# Side-chain changes in a minibinder against an IrrE N-terminal-like domain

The target was an IrrE N-terminal-like domain-containing protein from Bacteroidota. Its site combined helical and loop surfaces, mixing exposed aromatic and aliphatic side chains with polar groups.

Target sequence: MTTTNSTTLIQGITQFIKSIGIPVVFDTITEETFVPGILINKGTLVVDESRLLYPGDLLHEAGHIAVAFPADREMMYGNVGAMTEKNQSDGEEMMAIAWSYAACVHLNIDPAIVFHPHGYKGSSEWYIEQYTAGNMLYLPLLQWGGFCYDAVNAGKNGAQPFPQMIRWLRE

Starting binder, 80 residues: MSKEIKKLVKAIKELMKKLKEIKEKSDKKDKYHIEKLLDEIEIFISEAVSKNNAEELKYIQAFAKQVINIFEKRLKKQKQ

Predicted complex (target, then binder):
Amino acid sequence: MTTTNSTTLIQGITQFIKSIGIPVVFDTITEETFVPGILINKGTLVVDESRLLYPGDLLHEAGHIAVAFPADREMMYGNVGAMTEKNQSDGEEMMAIAWSYAACVHLNIDPAIVFHPHGYKGSSEWYIEQYTAGNMLYLPLLQWGGFCYDAVNAGKNGAQPFPQMIRWLRE
Amino acid sequence: MSKEIKKLVKAIKELMKKLKEIKEKSDKKDKYHIEKLLDEIEIFISEAVSKNNAEELKYIQAFAKQVINIFEKRLKKQKQ
């Protein structure tokens, strides 16, 4: 049961990521990666299914690509959002977290798939608590990035507020 | 540095003082998260000031207000 659920989940996640304009390639990853089974190569998400342990990591890494400006994506390589901070600031991590939550809502999947116990420096449960309580953490940053509206601006623009998104990629 | 930018930085710094007061009353887990958020706000301010970008500072101010609201509500629920 779990193998079939994992395959369907990976397919759904990668189909969404492709649909918003982020390239996804399934291939063998021979180098070590901090995020098992995932490597960013010039803004392309390379997935090695044989090494992938946490399908939700696909959304987190896609979130980092998404919140980067287009020119910066072409320079992205490796793993971002982990403890390394190679291609991100803490502000980009905060945006990617809110982006990832919106993606969970969009895909109708359990946020614990992204905010799993083996990530986020032990804060996964805390993030789930905030969003479940209706505390739309980091929303002002994501709105600043042009991805969504808070309730006030959604009303002004005839749109639905976060976690509904008006855009998935930073322009 | 423009007068608008100086005013915004001062306003954000006052919000950070309030957030520090909330931190001191908060439990261990919330203290950890507040500390990280304070550090990031400092970085956001520095970056916005270096760009002379008042609009970015307005978003940073909104972010600081959100953080205060979240942790004030958590503090009230935990204790009186």

The binder engaged the site through its second and third helices. Helix 2 ran past the target's W126, M94 and D90, while helix 3 covered the N135 to Y138 loop and continued to P140 and W144. All structures and outcomes here were predicted by computer, and none was confirmed experimentally.

## K to V at position 29, I to N at position 70

With these changes, predicted binding got worse. The binder's K29 had lain against the target's W126, which the shorter valine only grazed. N70 kept the isoleucine's contact with the target's N135 and added a hydrogen bond, but the pair still fell short, and the starting design remained the running best.

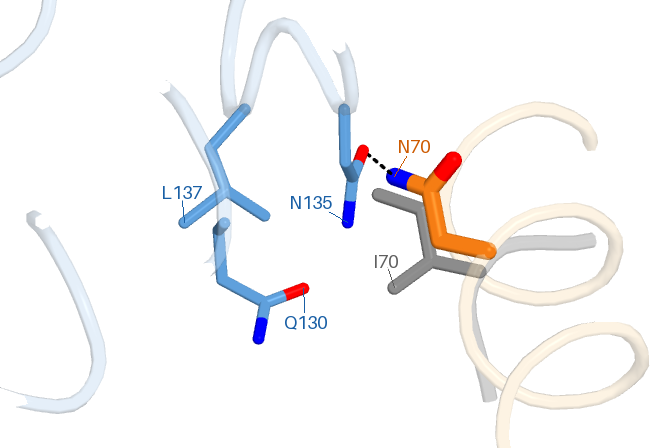
I to N at position 70 near the target's Q130, N135 and L137, with the old side chain gray, the new one orange and target residues blue. Throughout, dashed lines are the polar contacts of just the one model drawn; the text goes by what most predictions agree on, which may be fewer bonds.

## K to R at position 29, D to N at 30, L to Q at 37, F to W at 71

This mutant's predicted effect was strongly unfavorable. It could not be placed reliably on the target, so its new contacts were unknown. The binder's K29, F71 and, marginally, D30 had touched the target's W126, while L37 had rested on M94 and Y138. A polar glutamine might have suited that hydrophobic patch poorly, but no single change could be blamed.

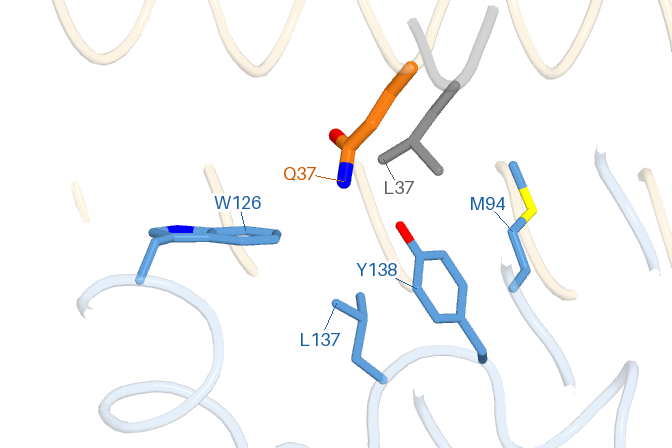
L to Q at position 37, with the target's M94, W126, L137 and Y138.

## I to L at position 70

After this change, the predicted affinity was lower. The binder's I70 had leaned on the target's N135, and the leucine mutant had no dependable pose. Since the two side chains are isomers, shape may have mattered more than hydrophobicity.

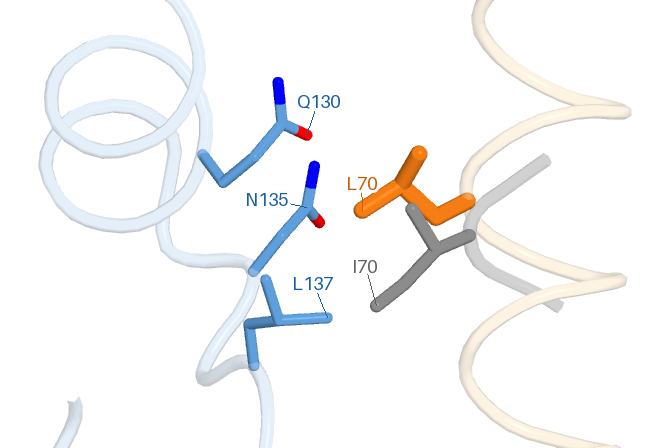
I to L at position 70, near the target's Q130, N135 and L137.

## Y to M at position 59

The substitution sharply reduced predicted affinity. The binder's Y59, on helix 3, had packed against the target's W144, and with methionine the binding mode became uncertain. A flexible chain was probably a poor stand-in for a flat ring against tryptophan.

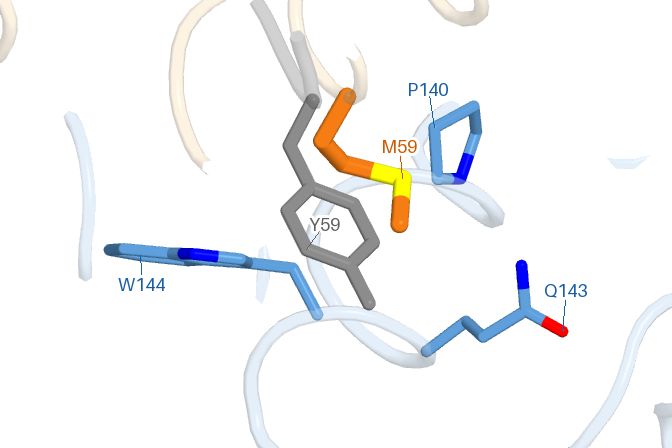
Y to M at position 59, with the target's P140, Q143 and W144.

## H to L at position 33, Y to I at position 59

For this pair, modelled binding got much worse, and no trustworthy pose emerged. Leucine could not supply the hydrogen bond to the target's S123 made by H33, which had also touched W126. Isoleucine again removed the ring facing W144. Either loss could have contributed.

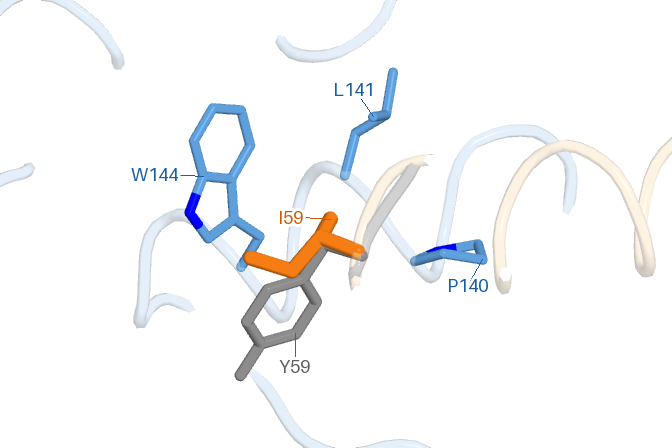
Y to I at position 59, laid onto the earlier design's pose, with the target's P140, L141 and W144.

## K to R at position 29, H to F at 33, F to Y at 44, I to Q at 70

The predicted effect of this set was very unfavorable. Phenylalanine lacked histidine's ability to hydrogen-bond to the target's S123, and tyrosine added a hydroxyl to the ring that had sat on G91 and L141. The side chains facing the target's W126 and N135 from positions 29 and 70 changed too. Without a reliable pose, I could not apportion the loss.

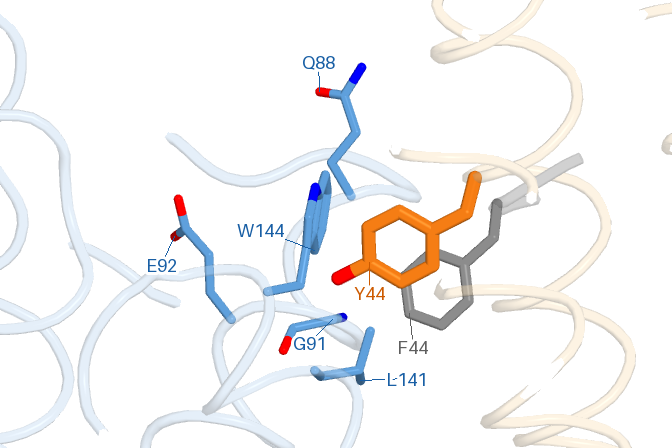
F to Y at position 44, among the target's Q88, G91, E92, L141 and W144.

## R to A at position 74

After this truncation, the computed affinity was far lower and the binder's placement was unclear. R74, late in helix 3, had formed a salt bridge with the target's E129. Alanine could not, which suggested that the starting design relied on that pairing.

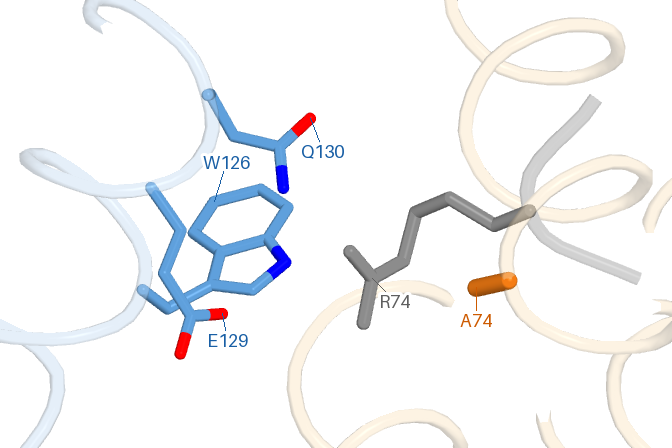
R to A at position 74, near the target's W126, E129 and Q130.

## I to R at position 70, R to Q at position 74

These substitutions greatly reduced predicted affinity and left the pose unresolved. Glutamine removed the charge facing the target's E129, and an arginine one turn away, replacing the isoleucine on N135, apparently did not compensate. The starting design was still the running best.

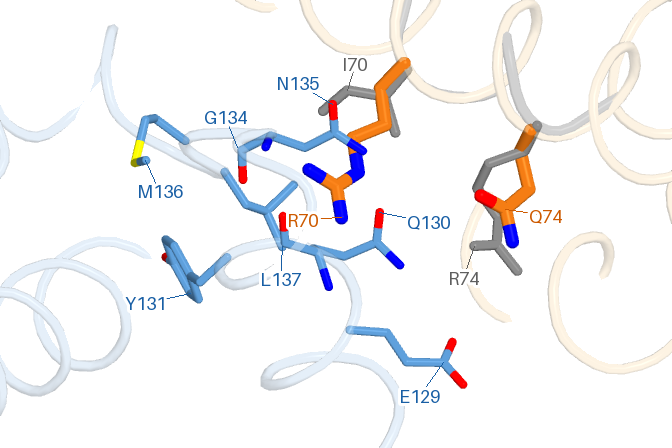
I to R at position 70 and R to Q at position 74, laid onto the earlier design's pose, near the target's E129, Q130, N135 and L137.

## K to M at position 36, I to M at position 43

Now, when it came to these changes on helix 2, predicted binding got much better. The binder's K36 had only brushed the target's K121, whereas M36 settled against W126. I43 had made no consistent contact, whereas M43 reached the target's Q88. Elsewhere, the binder's E40 gained contact with Y138, and Q66 hydrogen-bonded to the backbone of N135.

Long, uncharged side chains plausibly extended the packing, and removing a lysine near K121 may have eased repulsion. Neither change was tested alone, and both were carried forward in the new running best.

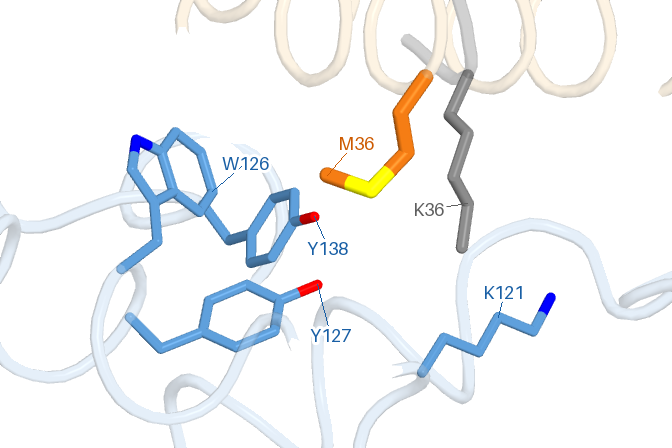
K to M at position 36, with the target's K121, W126, Y127 and Y138.

## Y to F at position 59

Removing the hydroxyl was predicted to be unfavorable. In the running best, Y59 touched the target's Q143 and W144, but phenylalanine kept only W144. The binder also lost the contacts of E47 with D90 and of Q66 with L137. Taken with the methionine mutant, this suggested that both ring and hydroxyl were useful, and tyrosine stayed.

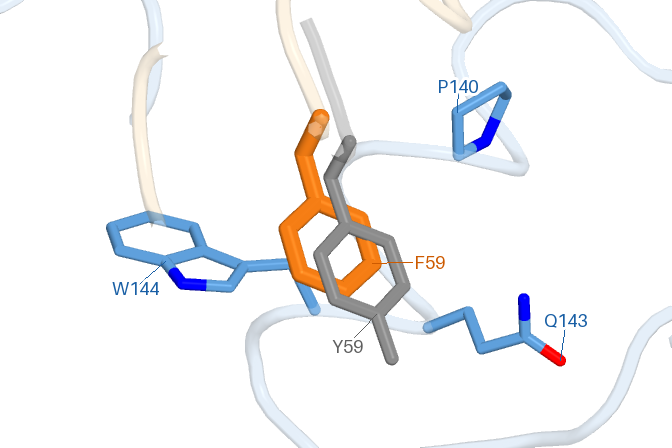
Y to F at position 59, with the target's P140, Q143 and W144.

## E to F at position 56, A to Q at 62, F to M at 71, R to A at 74

After these changes, the predicted affinity was higher. The binder's E56 had touched the target's W144, and F56 packed on both W144 and L141, a natural setting for an aromatic ring. Q62 kept alanine's contact with P140. M71 largely gave up the phenylalanine's hold on W126, and A74 lost the salt bridge to E129. The binder's K73 gained a hydrogen bond to N135, while Q66 slipped off L137.

Alanine at 74, so costly in the starting design, was thus tolerated in this context, perhaps because added packing elsewhere made the bridge dispensable. No change could be credited individually, and all four entered the running best.

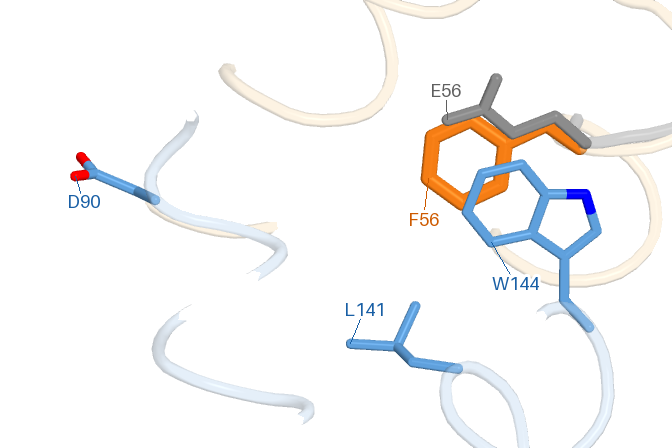
E to F at position 56, near the target's D90, L141 and W144.

## E to Q at position 42

This substitution was about neutral for predicted affinity. Neither side chain at this helix 2 position engaged the target consistently, so the charge probably mattered little. The change was not kept.

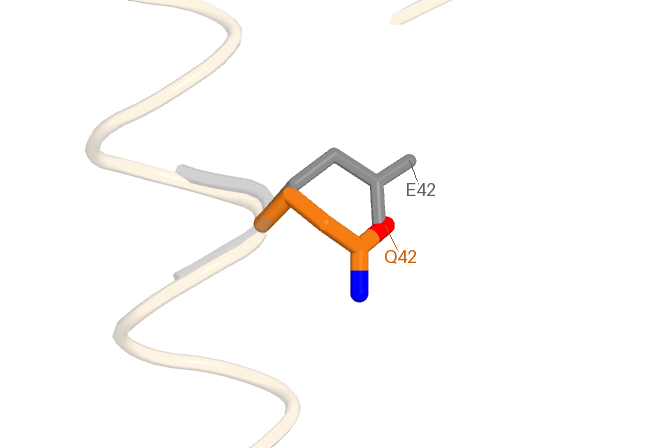
E to Q at position 42, with no target residue close enough to draw.

## F to L at position 44

With leucine here, modelled binding got better. The binder's F44 had touched the target's G91, M94 and L141, and L44 kept only the latter two. The contacts alone did not explain the gain, although a smaller aliphatic group may have fitted more comfortably. This mutant became the running best.

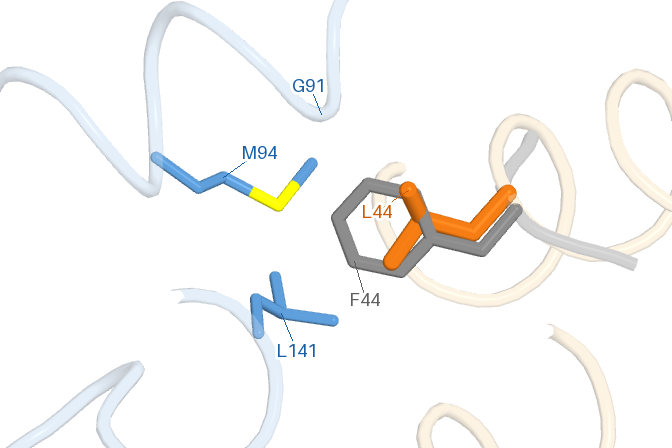
F to L at position 44, with the target's G91, M94 and L141.

## E to P at position 55

Proline had essentially no predicted effect. The binder's E55 had skimmed the target's W144, and P55 packed against it. Proline is often tolerated near the start of a helix, as here in helix 3, but the closer contact brought no evident benefit and was not retained.

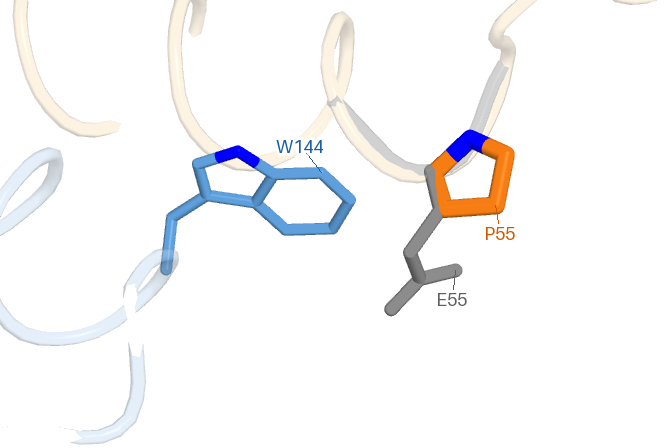
E to P at position 55, beside the target's W144.

## K to I at position 73

After this change, the computed affinity was about the same. The binder's K73 had hydrogen-bonded to the target's N135, while isoleucine made no lasting contact. That bond seemed to contribute little, and the running best stood.

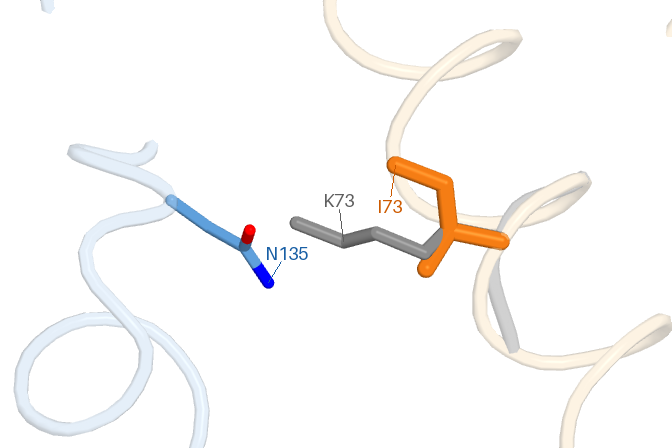
K to I at position 73, beside the target's N135.

## L to I at position 37

The substitution left predicted affinity roughly unchanged. In the running best, the binder's L37 lay on the target's W126, and isoleucine lost that contact. The binder's H33 and M36 may have covered the ring well enough. Leucine was retained.

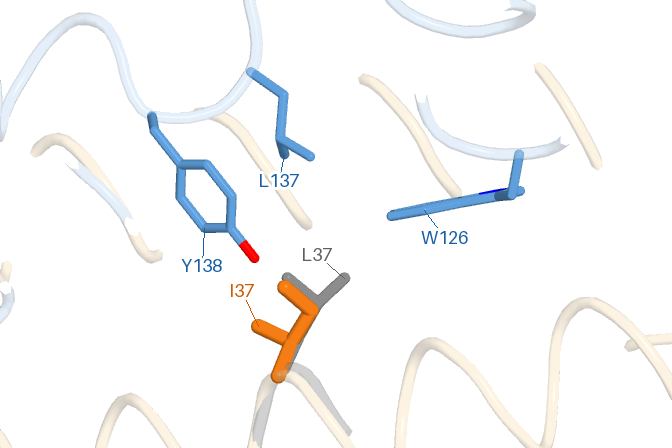
L to I at position 37, near the target's W126, L137 and Y138.

## The overall best and what the target favored

The best design came from F to L at position 44 and also carried M36, M43, F56, Q62, M71 and A74. Its predicted binding was far better than the start's, with a confidently modelled interface.

Final binder: MSKEIKKLVKAIKELMKKLKEIKEKSDKKDKYHIEMLLDEIEMLISEAVSKNNAEFLKYIQQFAKQVINIMEKALKKQKQ

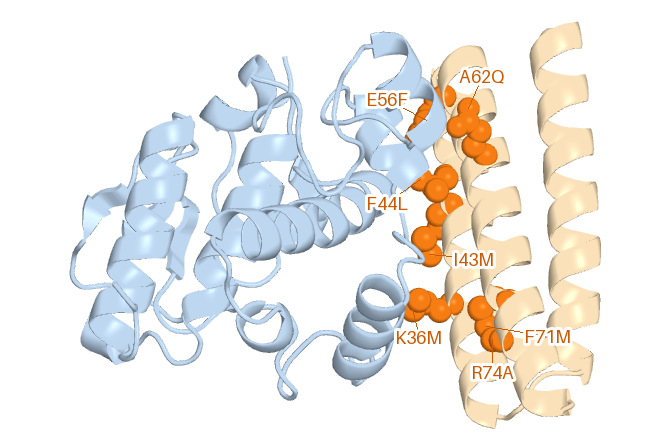
The whole final complex, with the target pale blue, the binder pale orange and side chains that differ from the start as orange spheres.

The predictions favored hydrophobic cover for the target's exposed tryptophans and the patch between them. The binder's H33, M36 and L37 covered W126, L44 met M94 and L141, F63 rested on Y138 and P140, and F56 and Y59 lay against W144. The clearest individual preferences were tyrosine at 59, leucine over phenylalanine at 44, and isoleucine over leucine at 70, against N135.

Polar partners completed the modelled interface. The binder's Q66 hydrogen-bonded to the backbone of N135, M136 and Y138, H33 to S123, E40 to Y138 and E47 to S89, while K29 now paired with E129. Long methionines at 36 and 43 were favored together, the latter ending up against D90.

The predictions argued against replacing Y59 or I70, and against removing R74 from an otherwise unchanged starting interface. Mutants that replaced K29 or H33 also fared poorly, though always alongside other changes. The swaps at 42, 55 and 73, and isoleucine at 37, offered no predicted gain.